A helical minibinder against an MftR C-terminal domain

The surface covered by this binder is formed mainly by helices, with short connecting loops and the N-terminus at its margins. It belongs to an MftR C-terminal domain-containing protein from Rhizobium tropici, and mixes methionine, leucine and aromatic side chains with charged and polar ones. The 92-residue binder meets it with its second and third helices.

Target sequence: MLTDAVRKASDESTPLVAARNAVLRVCNAIPSSEMIELDRLMRTSPSVQARKQVFYVQQEDEIYTALRERWPEPERSMALRTVAMLAVGAMRIAGDIFTQENGERPLAELLENIFRSVASEIR

Starting binder: DAEELLEKLEEAEKKGDIDEMIKIMFLLLKEIFDLVSENGDEELPELVDALLFYFFMFIFFRKNGKSNGGSSDDVKEIFKIAKKVLAKIEKQ

In silico complex, binder last:
């Protein structure tokens, strides 16, 4: 679904905005105390954490592929790969904080704060 | 009563009730976790880990309903693994 959101992004979107909105859509679809409890259970297992890391790399590759479909210029390839990495990384970090805070702040708010912080630091 | 939860999960799947499926899967996971904590079989922790991961994948993709078979395939794996865990516990 991340790739579908990137493919349907506005023509006025930058690659970073398209990727941010894609992961934001996923975050808005994942609500609930049950998910926090599941995440805590998964943290007790190094094997599950390793599987999650592989899963996240696969999501990076899929976002990158969708970004390349929209912005096919060869000279942008490295930047698009970096954008995909940042989007999935932001999603991982937002999820970690969301679970640590027991859902006190909405997941989408955390994600937006992360993107805003990245934009500030990269200047 | 994990077997009863599996029957309810199958009924919810037939109805396509994703929110009900998630609720049942969570209850099933808690029941299996309790049962496994009382059992020393070496293979059970890895099976529970696999179950956790497929449940995570199912929830991750649930908004899309009909991804390229991902959610349907994940449910099949959840059934297979849960039944294997219960069968191993029953042999105690």
């Amino acid at each position: 679904m991340l790739t579908d959101a990137v493919r349907k992004a506005s023509d006025e979107s930058t690659p970073l905005v398209a990727a941010r909105n894609a992961v934001l859509r996923v975050c808005n679809a994942i609500p609930s105390s049950e998910m926090i409890e599941l995440d805590r259970l998964m943290r007790t297992s190094p094997s599950v954490q390793a599987r999650k890391q592989v899963f996240y790399v696969q999501q990076e590759d899929e976002i990158y592929t969708a970004l390349r479909e929209r912005w096919p210029e060869p000279e942008r390839s490295m930047a698009l790969r970096t954008v995909a990495m940042l989007a999935v990384g932001a999603m991982r970090i937002a999820g970690d904080i969301f679970t640590q805070e027991n859902g006190e702040r909405p997941l989408a708010e955390l994600l937006e704060n992360i993107f805003r912080s990245v934009a500030s630091e990269i200047r | 009563d994990a077997e009863e939860l599996l029957e309810k999960l199958e009924e919810a799947e037939k109805k396509g009730d994703i929110d009900e499926m998630i609720k049942i899967m969570f209850l099933l996971l808690k029941e299996i976790f309790d049962l496994v904590s009382e059992n020393g079989d070496e293979e059970l922790p890895e099976l529970v880990d696999a179950l956790l991961f497929y449940f995570f994948m199912f929830i991750f993709f649930r908004k899309n309903g009909k991804s390229n078979g991902g959610s349907s395939d994940d449910v099949k794996e959840i059934f297979k693994i849960a039944k294997k865990v219960l069968a191993k516990i029953e042999k105690q």

All structures and effects described here come from prediction, with no assay behind them. Each mutant is made from the current lead, initially the starting binder, and compared with it. Changes always refer to binder residues.

The first mutant is F53W, in helix 3, where the phenylalanine lies against target R51, K52 and F55. Predicted affinity rises, and this mutant becomes the current lead. Tryptophan keeps those partners and reaches target M42, probably because its larger ring covers more nonpolar surface.

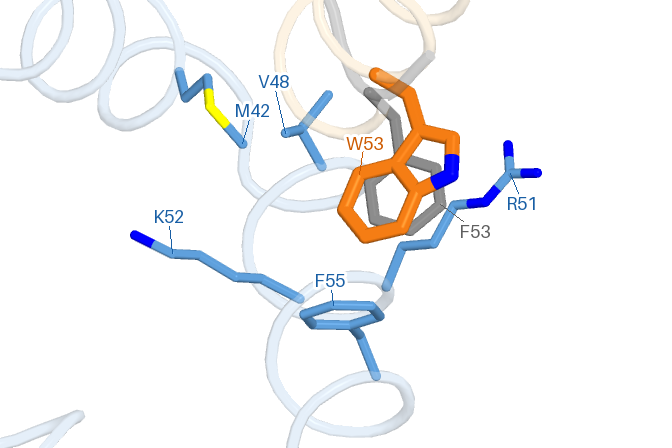
F53W with target M42, R51, K52 and F55, with the old side chain gray, the new one orange and target residues blue. In every panel, a dashed line is a polar contact in that particular model; some don't hold up in repeat predictions, and the text doesn't count them.

The next mutant pairs L29F with F56L. L29, in helix 2, touches target L41, while F56, in helix 3, sits among target M35, M42, K52 and F55. The predicted effect is strongly negative, and both changes are dropped. No reliable pose emerges. Leucine may underfill the space at 56, or phenylalanine may fit poorly at 29.

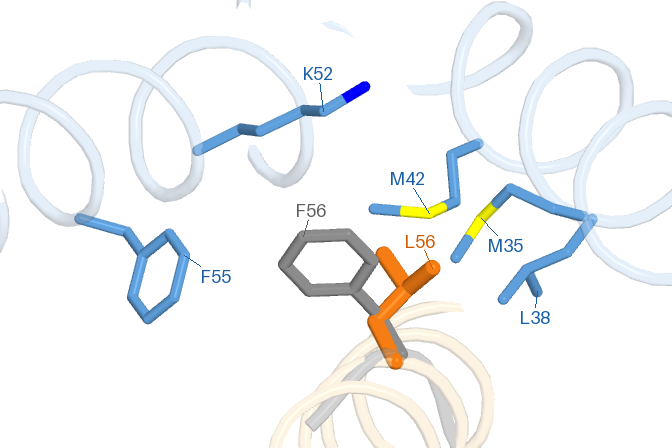
F56L overlaid on the current lead's pose, with target M35, L38, M42, K52 and F55.

F33I and A50D follow. F33 rests on target L41, and A50 has no lasting contact. Predicted binding is improved, making this the current lead. I33 still meets L41, and D50 forms a salt bridge with target R51, although binder D49 loses a hydrogen bond to target S47. The charge pair is a plausible source of the gain, but neither change is tried alone.

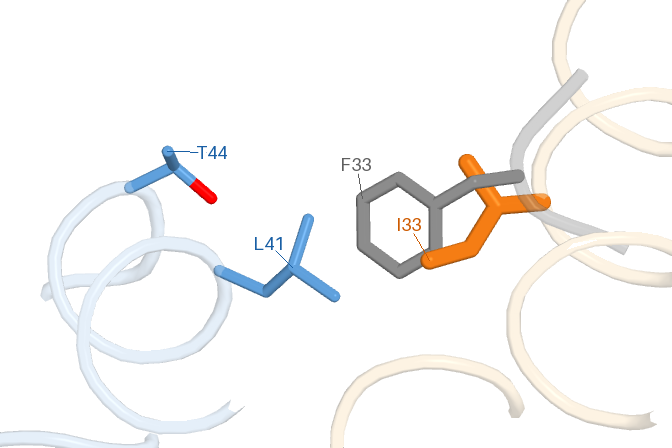
F33I with target L41 and T44.

In F26S with D49Q, the outgoing phenylalanine touches target E37, and the aspartate hydrogen-bonds to target S45 and lies against target V48. Predicted binding is unchanged, so the current lead stays. S26 only grazes target E34 and E37, while Q49 hydrogen-bonds to both S45 and S47. A small loss and a small gain may cancel.

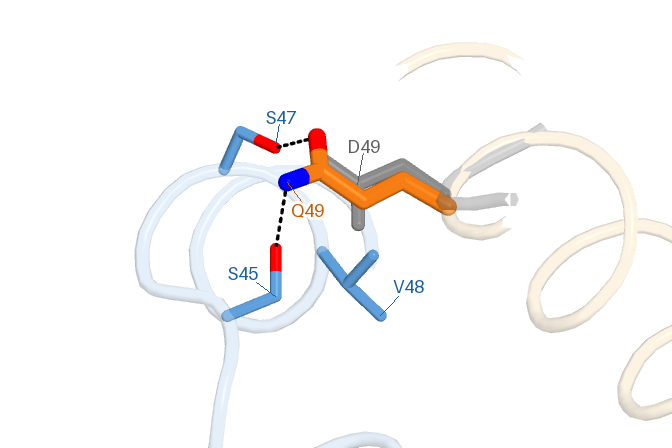
D49Q with target S45, S47 and V48.

F26L is then combined with M57L, replacing residues that touch target E37 and target F55 respectively. The pair is predicted to be advantageous and is carried forward. L26 contacts target E34 as well as E37, and L57 stays on F55. Binder L52 also gains target V48, and binder F56 gains target L38, suggesting that the helices settle more snugly.

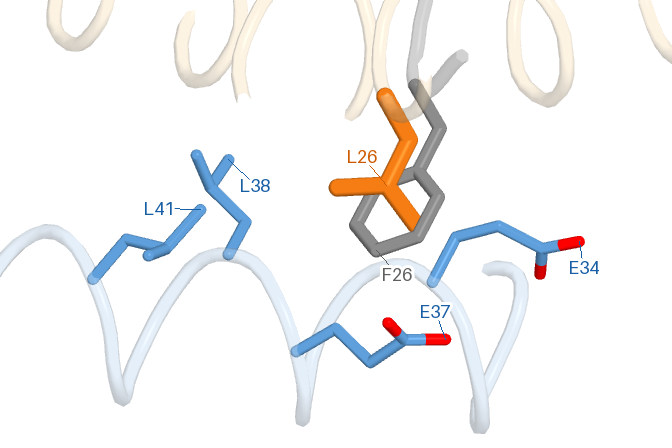
F26L with target E34, E37, L38 and L41.

The following mutant carries E46K and F60Y. E46 has no regular partner, whereas F60 nestles against target V26, F55 and M91. The predicted effect is neutral, and neither is adopted. K46 also makes no stable contact. Y60 hydrogen-bonds to target Q59 but loses M91, perhaps an even trade.

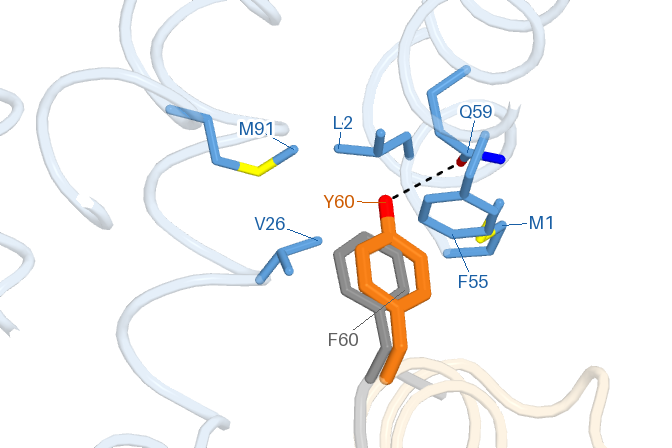
F60Y with target V26, F55, Q59 and M91.

D49Q returns alongside K63V. D49 still engages target S45 and V48, and K63 leans on target A29. Predicted affinity falls, and the mutant is set aside. V63 keeps A29, but this time Q49 lacks the hydrogen bond to S45, which binder E43 picks up, and binder L52 loses target V48. Since glutamine was tolerated earlier, its effect may depend on the accompanying residues.

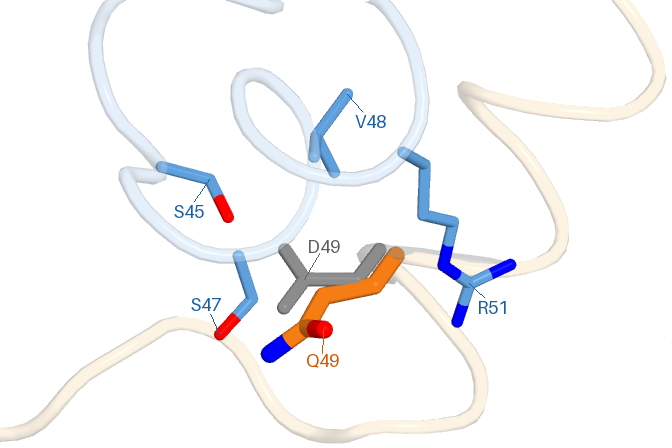
D49Q with target S45, S47, V48 and R51.

K63V is next paired with F61I, removing the lysine on target A29 and a ring that touches target M1 and F55. Both are predicted to be tolerated together, and the current lead is retained. I61 has no consistent contact, and binder F60 slips off target V26 and M91. V63 spreads across target V26, A29 and I30, which may compensate.

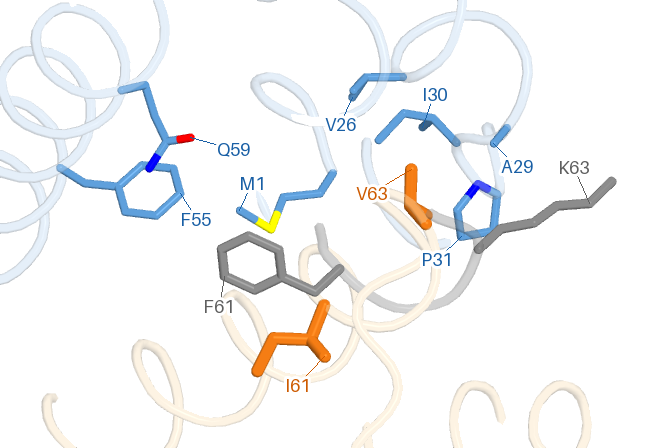
K63V and F61I with target M1, V26, A29, I30 and F55.

Another mutant combines I59P and K63R. I59 lies against target P31 and M35, and K63 against A29. Predicted binding is sharply reduced, so the pair is discarded. The complex cannot be modelled with confidence. Proline is the likelier cause, since it lacks the backbone NH that a helix needs, though the arginine is not tested separately.

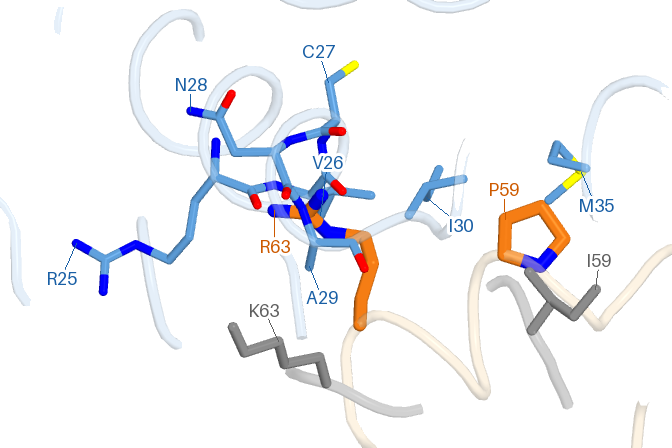
I59P and K63R overlaid on the current lead's pose, with target V26, A29, I30 and M35.

F60Y is now made alone, altering the ring that contacts target V26, F55 and M91. Predicted affinity holds steady, and phenylalanine stays. Tyrosine again bonds to target Q59 and leaves M91. A hydroxyl must give up water to form such a bond, which may explain the lack of benefit.

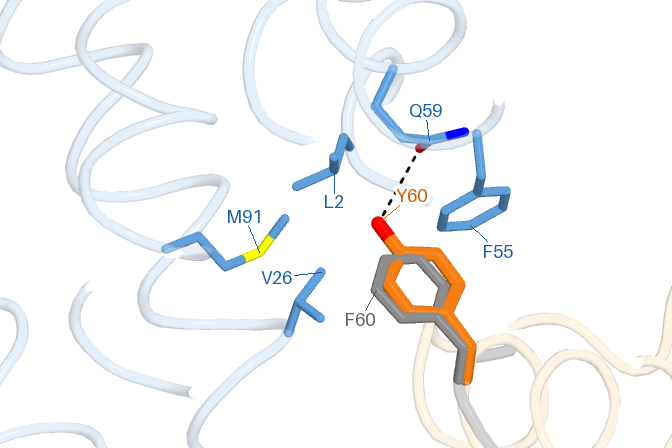
F60Y with target V26, F55, Q59 and M91.

I22T comes with V48K. I22, in helix 2, touches target P31 and E34, while binder V48, in helix 3, has no persistent contact. The predicted effect is positive, and this mutant becomes the current lead. T22 keeps both partners, K48 brushes target T44 and S45, and binder I59 gains target I30 and E34. Polar side chains may suit these edges better than nonpolar ones, although the two contributions cannot be separated.

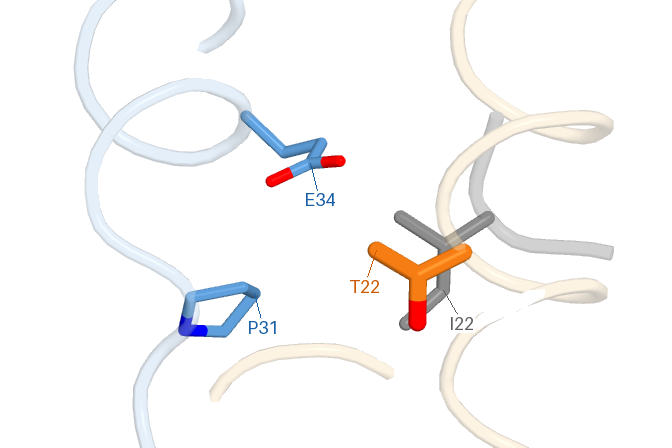
I22T with target P31 and E34.

I59K and F61Y are introduced together. I59 now contacts target I30, P31, E34 and M35, and F61 contacts target M1 and F55. The combination is predicted to be damaging and is not kept. K59 touches only target M35 and L38, Y61 loses M1, and binder F56 loses M35. A flexible, charged side chain is probably a poor substitute for isoleucine on this largely nonpolar patch.

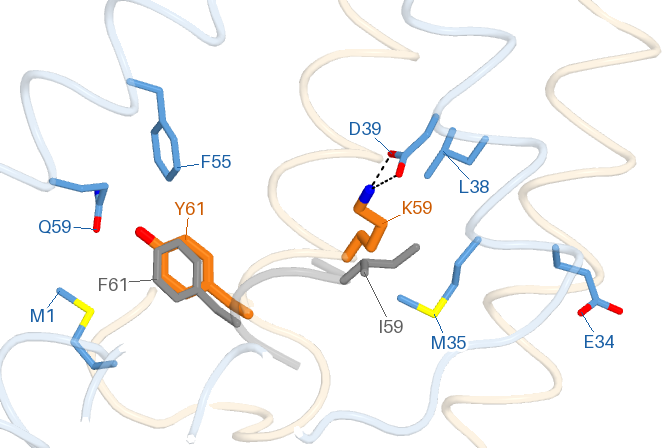
I59K and F61Y with target M1, E34, M35, L38 and F55.

In L29M with N64V, the leucine starts on target L41 and the asparagine only skims target M1. Predicted binding stays about level, leaving the current lead in place. M29 makes little contact with L41. V64 meets target M1 and V26 and forms a backbone hydrogen bond with M1, possibly offsetting the looser contact.

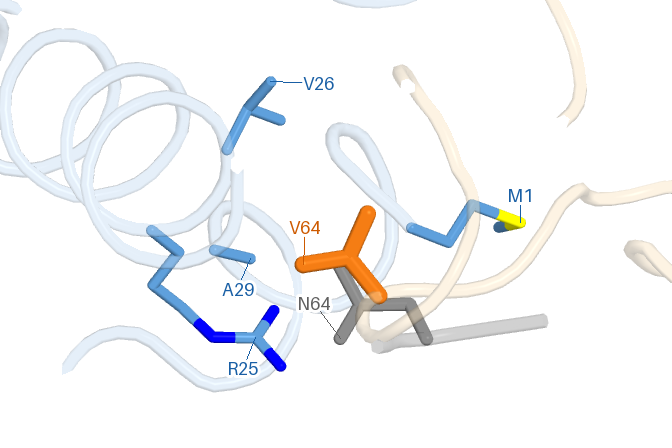
N64V with target M1, V26 and A29.

E31D accompanies F60Y in the next mutant. E31 has no regular partner, and F60 now touches target L2, V26, F55 and M91. There is no clear predicted effect, and neither change is taken up. D31 stays out of contact. Y60 bonds to target Q59 and this time keeps M91 while losing L2, so the hydroxyl again appears to add little overall.

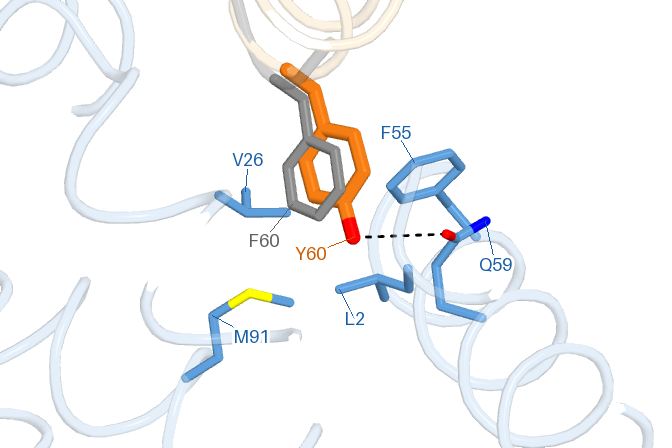
F60Y with target L2, V26, F55, Q59 and M91.

F61Y is then joined by N68D, in the loop after helix 3. Both original residues touch target M1, and F61 also touches target F55. The changes are predicted to be tolerated, without displacing the current lead. Both positions lose M1, while Y61 keeps F55 and hydrogen-bonds to target Q59. The M1 contacts seem dispensable, and this result points toward I59K as the cause of the earlier loss with F61Y.

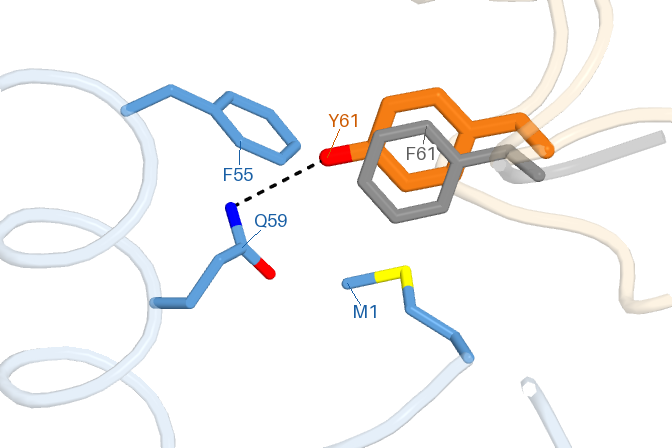
F61Y with target M1, F55 and Q59.

The next pair is D49Y and F55H. D49 hydrogen-bonds to target S45 and touches target V48, and the binder's F55 rests on target L38. Predicted affinity falls steeply, and the mutant is rejected. Y49 lies against S45 and V48 without the hydrogen bond, and H55 remains on L38. Losing that bond and placing a polar ring against leucine could both be costly, but the contacts alone do not explain so large a drop.

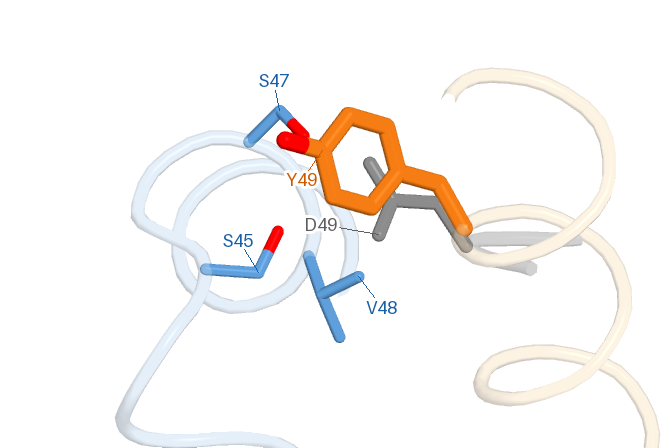
D49Y with target S45, S47 and V48.

The reversion W53F is combined with F60Y. W53 spans target M42, R51, K52 and F55, and F60 touches target L2, V26, F55 and M91. Predicted binding is essentially unchanged, so the current lead stands. F53 loses M42 and K52, while Y60 bonds to target Q59 and reaches target M1. Either the tyrosine compensates or tryptophan matters less now than it did in the starting binder.

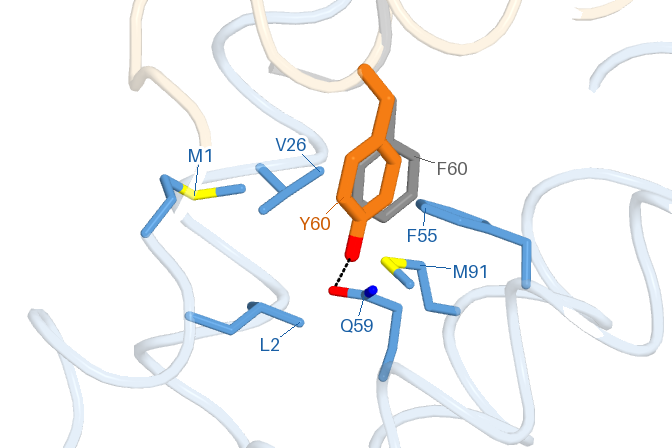
F60Y with target M1, V26, F55, Q59 and M91.

K23Y is paired with L29F. K23 only grazes target E34, and L29 sits on target L41. The predicted effect is negative, and both are left out. Y23 is equally marginal, F29 has no lasting contact, and binder F56 loses target L38. Both mutants containing L29F fare worse, which suggests that a rigid ring fits badly here, though it is never tried alone.

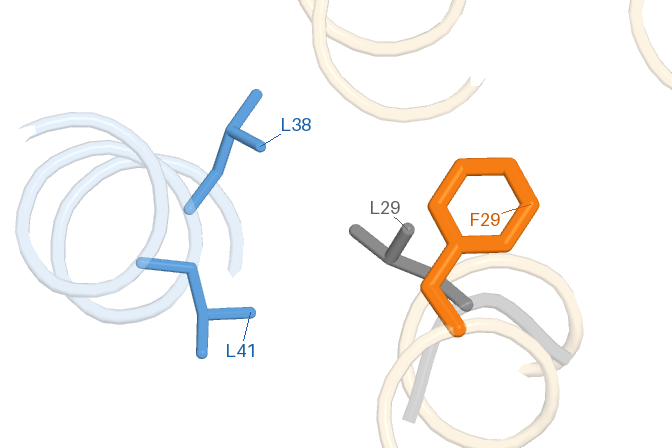
L29F with target L38 and L41.

K8R and F61Y alter a helix 1 lysine with no target partner and the ring on target M1 and F55. Predicted affinity is much the same, and neither is kept. R8 makes no regular contact, and Y61 again exchanges M1 for a hydrogen bond to target Q59, apparently an even swap.

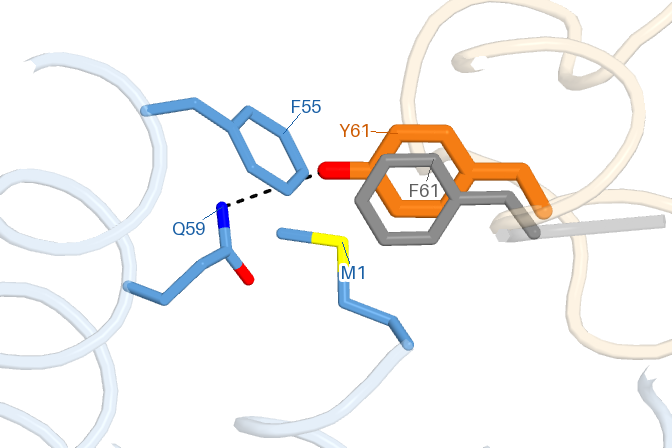
F61Y with target M1, F55 and Q59.

The best design overall is the lead established by I22T and V48K, which also carries F26L, F33I, A50D, F53W and M57L. Its interface is modelled with confidence, and its predicted binding is greatly improved over the start.

Final binder: DAEELLEKLEEAEKKGDIDEMTKIMLLLLKEIIDLVSENGDEELPELKDDLLWYFFLFIFFRKNGKSNGGSSDDVKEIFKIAKKVLAKIEKQ

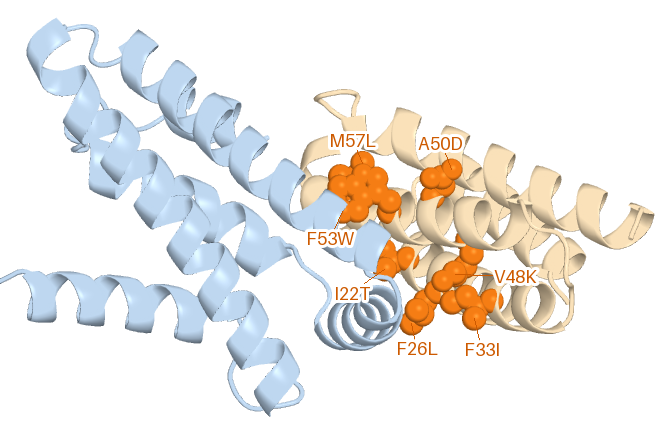
The final complex, with the target pale blue, the binder pale orange and side chains that differ from the start as orange spheres.

For this target, the predictions favor a nonpolar face on binder helix 3, with aromatic rings at 53, 56 and 60 around target F55 and its neighbours M35, M42 and M91. Leucines at 52 and 57, phenylalanine at 55 against target L38, and isoleucine at 59 over target I30 to M35 complete that face. Helix 2 does well with medium-sized aliphatic residues at 26, 29 and 33, the latter two on target L41. At the edges, the favored design has aspartates at binder 49 and 50, facing target S45 and R51, with threonine at 22 and lysine at 48. Tyrosine at 60 or 61 is tolerated, but its bond to target Q59 brings no predicted gain.

The changes to avoid are proline or lysine at binder 59, phenylalanine at 29, leucine at 56, the pairing of tyrosine at 49 with histidine at 55, and the pairing of glutamine at 49 with valine at 63. Each warning comes from double mutants, so the blame on any single residue remains an inference.